The target is a type IV toxin-antitoxin system AbiEi family antitoxin domain-containing protein from Eubacteriales.

Target sequence: MISNDELCNAFAKKKGILQTYELYDLGLSKYEIKNLLQADVLERIMKGYFKLAAKDFTEAELIQRLYPDSVICMDSALFYYGYSDRTPIEWYLAVDKDISKARFNIDYPQIKPYYLEPYLLKLGVENGLFEQLHLKIFSRDRVICDCLFYEMKMDIEIFNKAILNYIKDPQKNISKLMEYAKVRKVEKKVYNKIGTWL

Starting minibinder sequence: MREFAWVREAYRRLEGSDYSEEQLALFARLAEARDPREFVRGMDELLAYRREHGDEDDPFFNGPVFKRMRHLYRRLRRRLA

Computed backbone of the complex, before any changes:
Amino acid sequence: MISNDELCNAFAKKKGILQTYELYDLGLSKYEIKNLLQADVLERIMKGYFKLAAKDFTEAELIQRLYPDSVICMDSALFYYGYSDRTPIEWYLAVDKDISKARFNIDYPQIKPYYLEPYLLKLGVENGLFEQLHLKIFSRDRVICDCLFYEMKMDIEIFNKAILNYIKDPQKNISKLMEYAKVRKVEKKVYNKIGTWL
Amino acid sequence: MREFAWVREAYRRLEGSDYSEEQLALFARLAEARDPREFVRGMDELLAYRREHGDEDDPFFNGPVFKRMRHLYRRLRRRLA
């Protein structure tokens, strides 16, 4: 049986999260993992992912550790830029369209995934600061293009406020907006919803 | 930052649900918390209610908002201890 110190060190080396195969590599059996869960030494984050029960993560830390290739999008990005007053309950994450959907079968934190082609995942990506952590986020101009694309699925009050706040935002970049709108195929919507205010 | 600012938004979304007036009143107190101590106290009360009334099949206590509040509660309680 691995010692508590050895187990703690193994988690620390991996920034606090180990997968099932990594627990097996430490010499733990399925039975020993089950016993550690029952003894409240380990806690399951989602299928195949574990933390020490005593370890506290912020939600941003969990997103960074569990979904490192994701990009903050939609309502989460809108709130980040001050385009929405509605604090999101879920984390809105853009992810590769081919990622296993089982990766989002998680009780905490709540994730709302948006499945995108790789070329869209790379378009208009910046670093955002969340609780002193850097996470990938879509730029101001990119997130507005996504809102235009998903208009019919969005809360209309959130959508309308986002458009109005973007129009007023001196940090917007119209050249980038049009570049991203072309790739996202929403140029007509840019004209219709934003063009008369530019 | 306001670690529990989202609680007020969650409360707004749950208004008009099938939850009891007691559950809604307890949640409303959590939505009004201004500091970690008030949030922890409100959660102590909510958890006491849960123990008294049970939580089997209760959609609130088995839902994502409560789970998120529990994780925040654990973190804040350890910080205040």

Every structure and outcome described here is a computational prediction, and none comes from an assay.

The first round made three replacements in the binder's helix 4: R to V at position 68, R to E at 75 and R to Q at 78. R68 had formed a salt bridge with the target's E59, hydrogen-bonded to the I89 backbone and lain against I89 and Y108. R75 had rested on the target's D56 and T58, while R78 had paired with D56 and bonded to the A54 backbone. The calculation strongly disfavored the variant and could not place it reliably on the target. Removing positive charges and adding a negative one probably suited this acidic surface poorly.

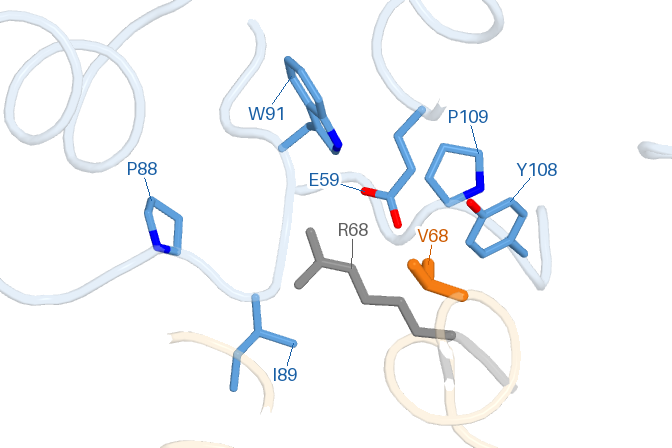
R to V at position 68, laid onto the earlier design's pose near E59, I89 and Y108, with the old side chain gray, the new one orange and target residues blue. Each close-up shows one of several predicted models, with close polar atoms joined by dashes; the description keeps to bonds found in a majority of the models.

Round two, again from the starting design, changed P to S at position 64, H to F at 71 and R to V at 78. P64 had touched the target's Q110, H71 its Y108, and R78 its A54 and D56. This set was predicted to be highly deleterious, with no dependable binding pose. Valine cannot form a salt bridge with D56, though the other replacements may have mattered as much.

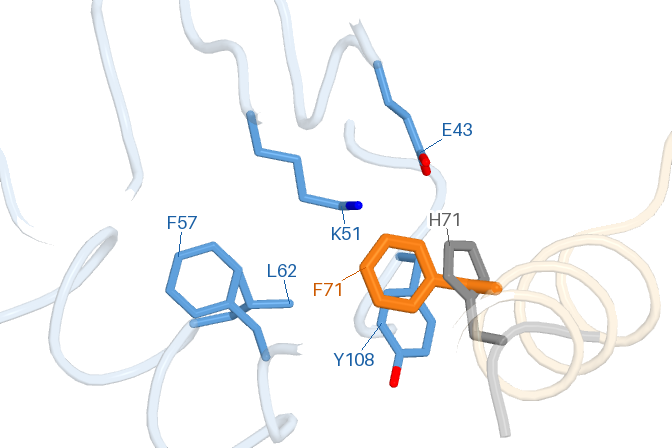
H to F at position 71, with the target's E43, K51, F57 and Y108.

Next came K to E at position 67, where lysine had formed a salt bridge with the target's D107, and R to K at 78, opposite A54 and D56. The pair was disfavored. K78 kept both the D56 salt bridge and the A54 backbone bond, whereas E67 only grazed D107 and Y108. Putting an acid opposite an acid seems the likelier cause, although it was not tried alone.

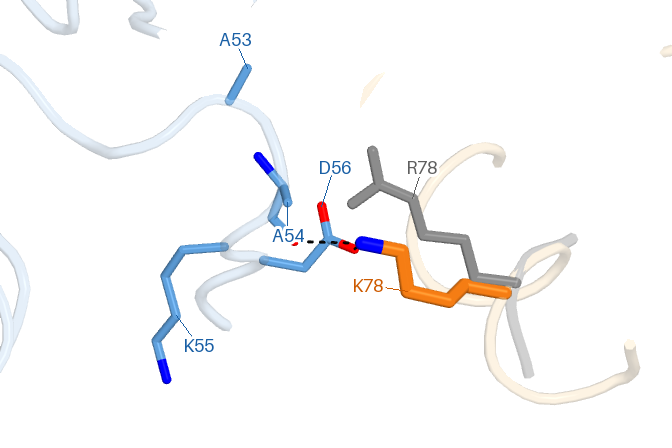
R to K at position 78, beside the target's A54 and D56.

In round four, A became G at position 5 in helix 1, and G became I at 42 in helix 3. A5 had just brushed the target's T87, and G42 had no consistent contact. The replacements were predicted to be beneficial, and the variant became the running best. G5 still brushed T87 and I42 stayed off the target, so the contacts did not explain the gain.

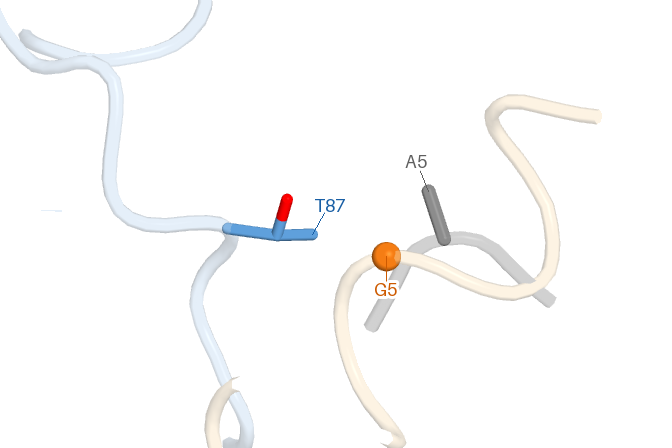
A to G at position 5, near the target's T87.

Round five combined K to L at position 67, R to M at 68 and R to K at 78. The old residues had formed salt bridges with the target's D107, E59 and D56, respectively. The result was heavily disfavored, and the model found no trustworthy arrangement for the complex. Leucine and methionine offer hydrocarbon surface but no charge, which suggests that greasy contact alone was not enough near D107 and E59.

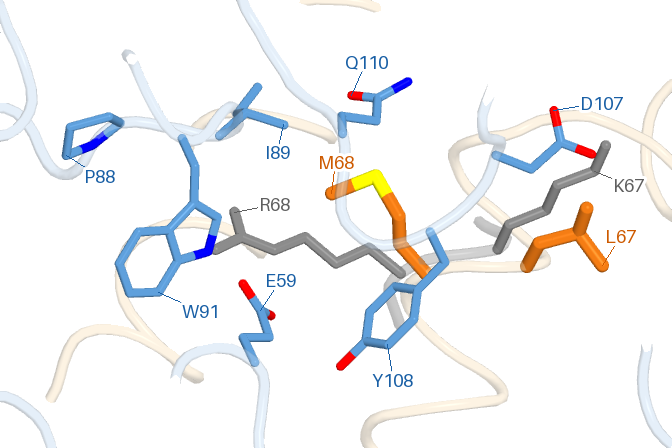
K to L at position 67 and R to M at 68, with the target's E59, I89, D107 and Y108.

Round six shrank two phenylalanines that made no lasting contact with the target: F to A at position 4, in a loop, and F to L at 27, in helix 2. The calculation favored this pair, and both joined the running best. Neither new residue engaged the target. The binder's R13 no longer sat near the like-charged target R86, but that had also happened in the disfavored third round, so it was a weak explanation.

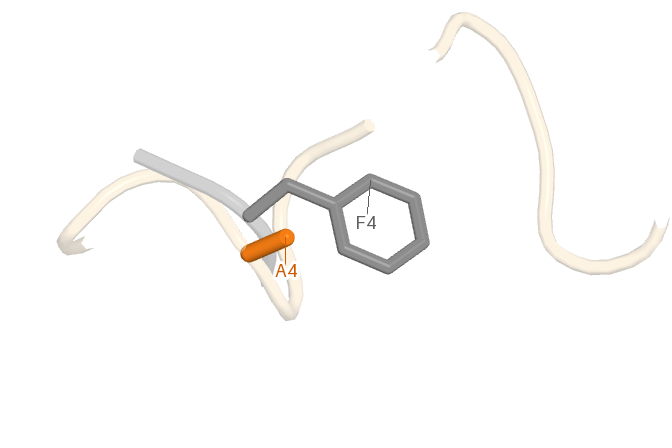
F to A at position 4, with no target residue close enough to be drawn.

The seventh round tried E to P at position 21 in helix 2 and H to Y at 53 in helix 3, both sites without regular target contact. The effect was predicted to be neutral, and the running best stayed as it was. The new side chains also stayed clear of the target. The binder's R75 gained a hydrogen bond to the target's Y108, with no evident benefit.

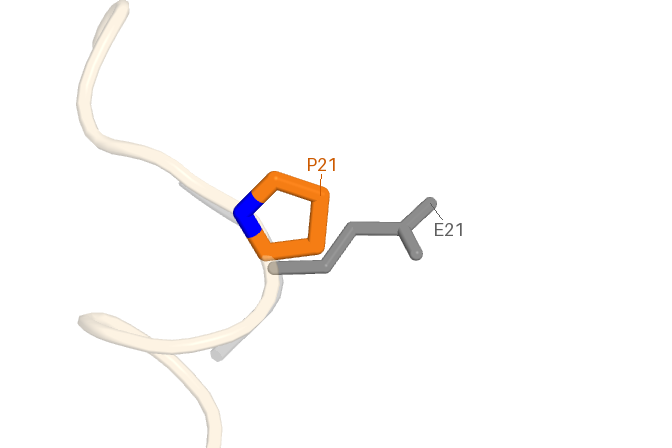
E to P at position 21, with no target residue within drawing range.

Round eight replaced R with K at position 12 and R with Y at 13, in helix 1. R12 had sat near the target's R86, while R13 had leaned on I89 and formed a salt bridge with E90. The change was predicted to be strongly deleterious. Neither new residue held on to the target, and the binder's E9 lost its contact with I89. Tyrosine lacks the positive charge to pair with E90, which may have loosened this stretch of the helix.

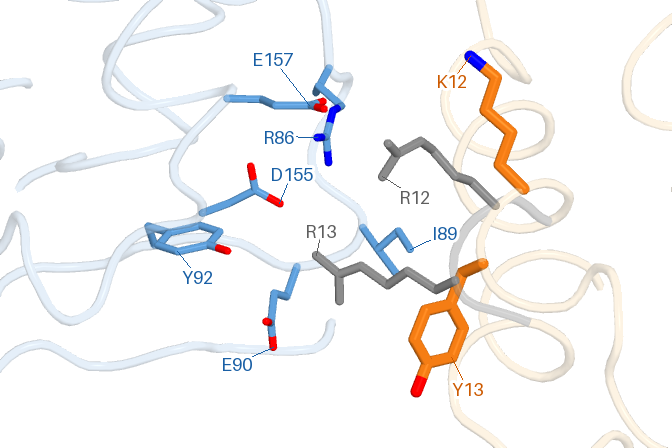
R to K at position 12 and R to Y at 13, with the target's R86, I89 and E90.

Round nine brought L to Y at position 14 in helix 1, N to G at 62 in a loop, and R to K at 70 in helix 4. None of the old residues had been in sustained contact with the target. Together the replacements were favored, and all were carried into the running best. The new residues made no sustained contact either. An effect on the binder's own shape was possible, since glycine can ease a tight turn, but the contacts revealed no cause.

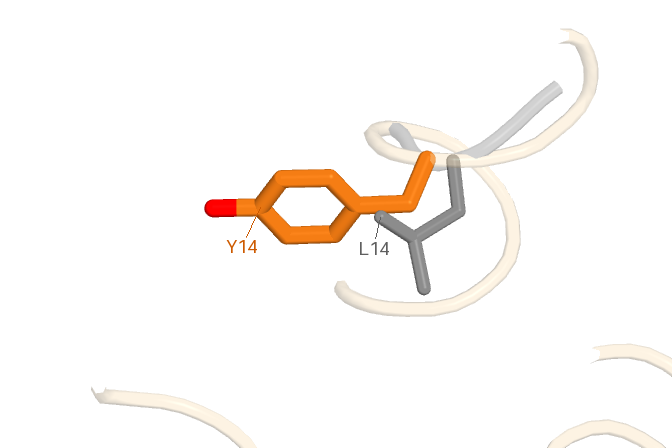
L to Y at position 14, with no target residue near enough to show.

In round ten, R became D at position 12, N at 74 and M at 75. R12 had by now settled against the target's R86. R74 had formed salt bridges with E43 and D56, despite the nearby positive K51. R75 had lain over D56 and T58, hydrogen-bonding to Y108 and the F57 backbone. The calculation disfavored this variant by a wide margin. D12 did not engage R86 despite its opposite charge, N74 only skimmed D56, and M75 touched D56 without the hydrogen bonds. The binder's R68 also lost its packing against I89. Arginine's combination of reach, charge and hydrogen-bond donors was probably what helix 4 missed.

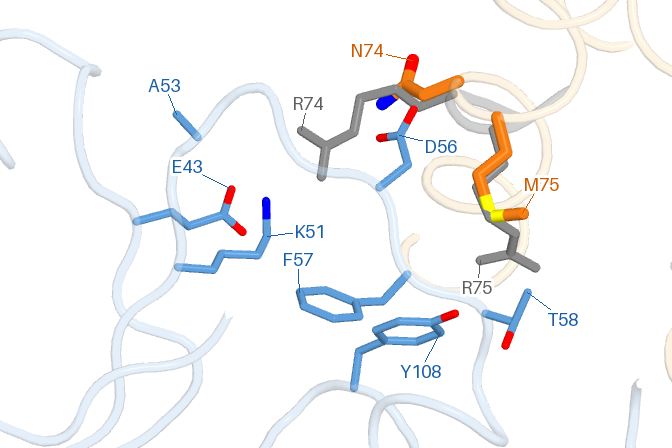
R to N at position 74 and R to M at 75, with the target's E43, D56, F57, T58 and Y108.

Round eleven changed E to Y at position 9 and R to L at 13. Both old residues had touched the target's I89, with E9 also pairing with R86 and R13 with E90. These replacements were predicted to be deleterious. Y9 still lay against R86 and I89, but L13 hardly reached I89, and the binder's R12 came away from R86. The remaining nonpolar contact apparently could not make up for the lost salt bridges.

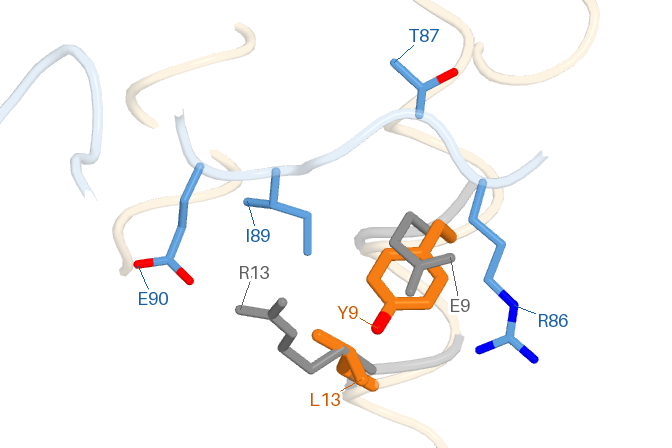
E to Y at position 9 and R to L at 13, with the target's R86, I89 and E90.

The twelfth round replaced R with D at position 74, with Q at 75 and with Y at 78. All these arginines had met the target's D56, with R74 also reaching E43, R75 the F57 backbone and Y108, and R78 the A54 backbone. The variant was sharply disfavored. D74 and Y78 made no persistent contact, Q75 merely brushed F57, and the binder's R68 lost some of its hold on P88 and I89. Turning a positive cluster into a net negative one probably worked against the target's acidic side chains.

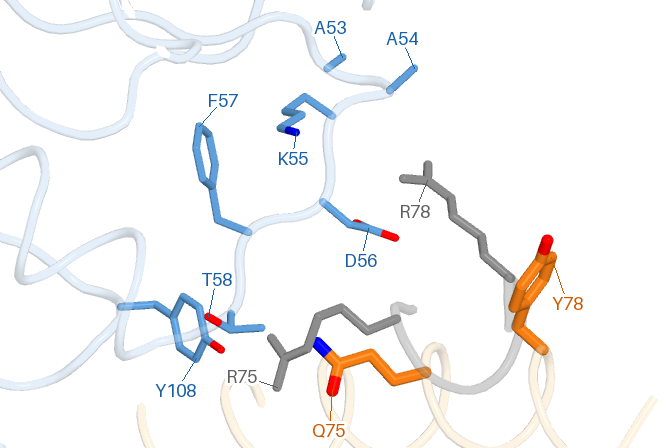
R to Q at position 75 and R to Y at 78, with the target's A54, D56, F57 and Y108.

Round thirteen paired E to Q at position 9 with A to E at 10. E9 had formed the salt bridge with the target's R86, and both residues had touched I89. The predicted effect was severely deleterious. Q9 bonded to the T87 backbone instead, and E10 still touched I89, but the binder's R12 lost its packing against R86 and R13 let go of I89 and E90. Neutralizing position 9 or crowding position 10 may have shifted helix 1.

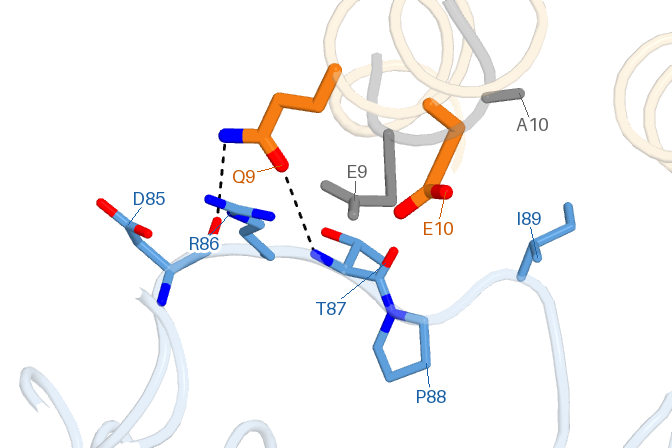
E to Q at position 9 and A to E at 10, with the target's R86, T87 and I89.

Round fourteen took R to K at position 12, beside the target's R86, and R to T at 78, opposite A54 and D56. The calculation disfavored the pair. K12 remained near R86 without resting on it, and T78 fell out of contact. The binder's R74 also lost its salt bridge with E43, and R68 its packing against I89. Threonine was probably too short, as well as uncharged, to hold this end of helix 4.

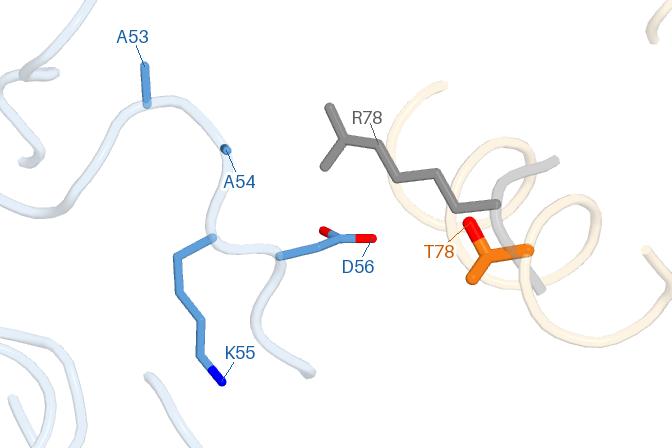
R to T at position 78, with the target's A54 and D56.

In round fifteen, R became Q at position 13 and D became P at 18. R13 had engaged the target's I89 and E90, while D18, in a loop, had no regular partner on the target. This was predicted to be deleterious. Q13 only grazed I89, P18 stayed away from the target, and the binder's R68 lost its bond to the P88 backbone. As with tyrosine and leucine at position 13, the missing E90 salt bridge was a plausible cause, though the proline could have contributed.

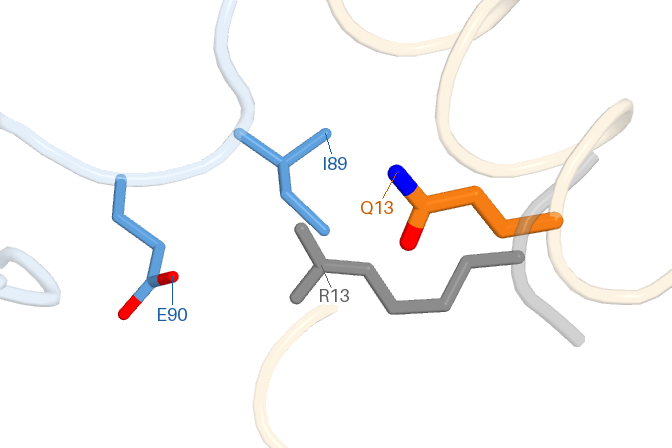
R to Q at position 13, near the target's I89 and E90.

Round sixteen introduced G to H at position 5, A to Y at 10 and P to E at 64. These small residues had sat by the target's T87, I89 and Q110, respectively, G5 only loosely. The combination was strongly disfavored, and the binder's placement became uncertain. Larger side chains may not have fitted, but without a reliable pose no single clash could be blamed.

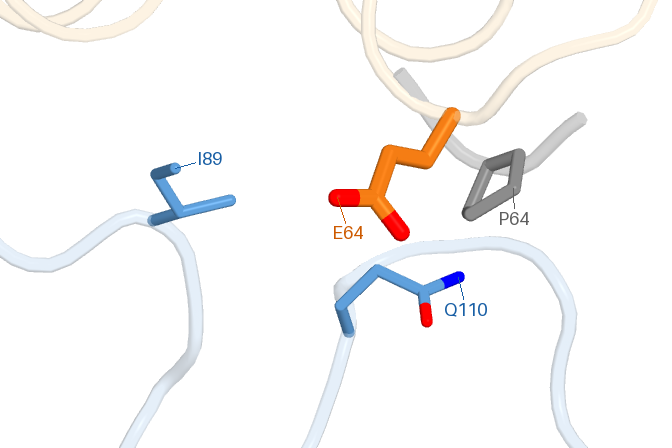
P to E at position 64, with the target's I89 and Q110.

Round seventeen changed R to Q at position 12, which had rested on the target's R86, and R to L at 78, which had held A54 and D56. The outcome was predicted to be highly deleterious. Q12 scarcely met R86, and L78 had no stable contact. The binder's E9 picked up T87, but R74 again lost E43 and R68 its packing against I89. The resemblance to round fourteen suggested that a long, positive residue at 78 helped keep its neighbors seated, though position 12 changed both times.

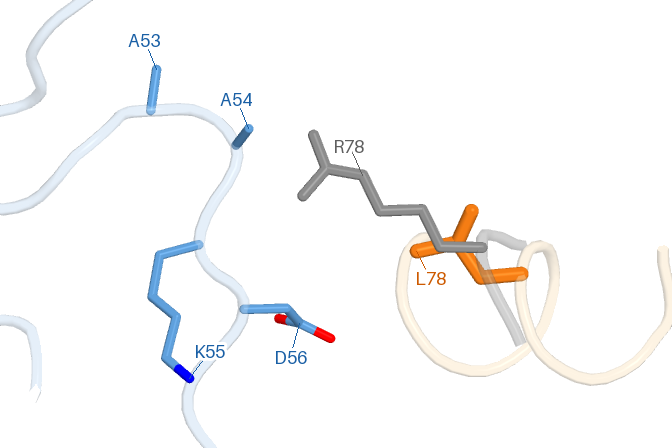
R to L at position 78, with the target's A54 and D56.

Round eighteen made the replacements A to K at position 10, P to Y at 64 and R to F at 68. A10 had touched the target's I89 and P64 its Q110. R68 had paired with E59, bonded to the P88 and I89 backbones and lain against I89 and Y108. The calculation heavily disfavored the set and gave no credible pose. Like valine and methionine, phenylalanine could supply none of R68's polar side-chain interactions, and the added bulk at 10 and 64 may have compounded the loss.

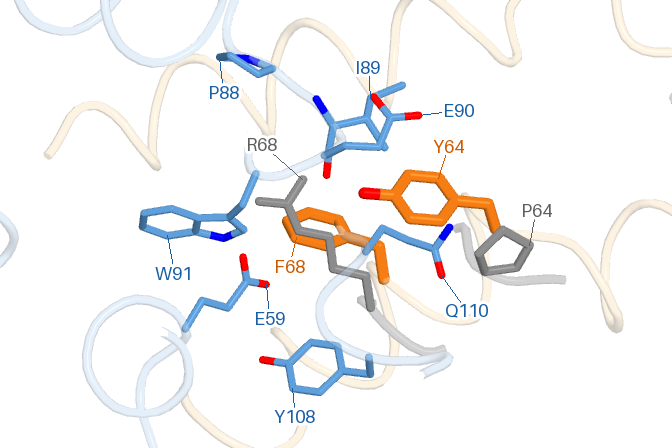
P to Y at position 64 and R to F at 68, laid onto the earlier design's pose near the target's E59, I89, Y108 and Q110.

The best design overall was the one from round nine, which had a confidently modelled interface and was predicted to be far better than the start. It carried A4, G5, Y14, L27, I42, G62 and K70.

Final sequence: MREAGWVREAYRRYEGSDYSEEQLALLARLAEARDPREFVRIMDELLAYRREHGDEDDPFFGGPVFKRMKHLYRRLRRRLA

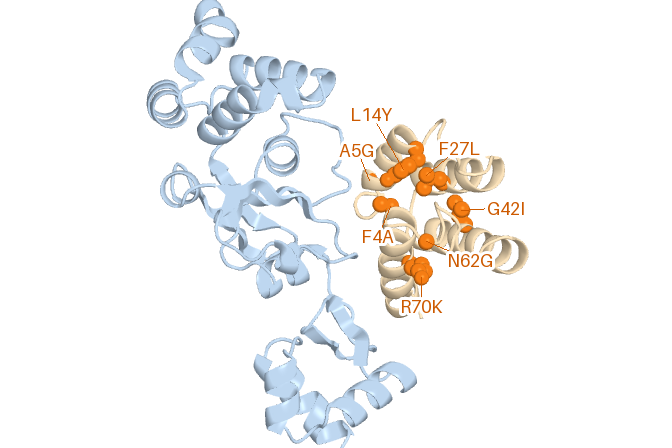
The final complex, with the target pale blue, the binder pale orange and the side chains that differ from the start shown as orange spheres.

For this target, the predictions favor long, positive side chains along the binder's helix 4. That means K67 facing the target's D107, R68 reaching E59 and the P88 and I89 backbones, R74 facing E43 and D56, R75 bonding to F57 and Y108, and R78 holding D56 and the A54 backbone. Lysine kept the main contacts at 78, but appeared in no favored variant. The binder's P64 and H71 complete this face against Q110 and Y108.

On helix 1, the predictions favor an acid at position 9 for the target's R86, a small residue at 10 against I89 and arginine at 13 for E90. The binder's W6 rests on T87, and no variant that replaced R12 was favored, despite that residue's closeness to the like-charged R86.

The calculations argue against neutralizing or reversing the charges that form salt bridges, trading them for hydrophobic groups, or adding bulk at positions 10 and 64. Because replacements always came in groups, these preferences remain inferences. Every predicted gain came from positions with little or no target contact, with the charged interface left in place.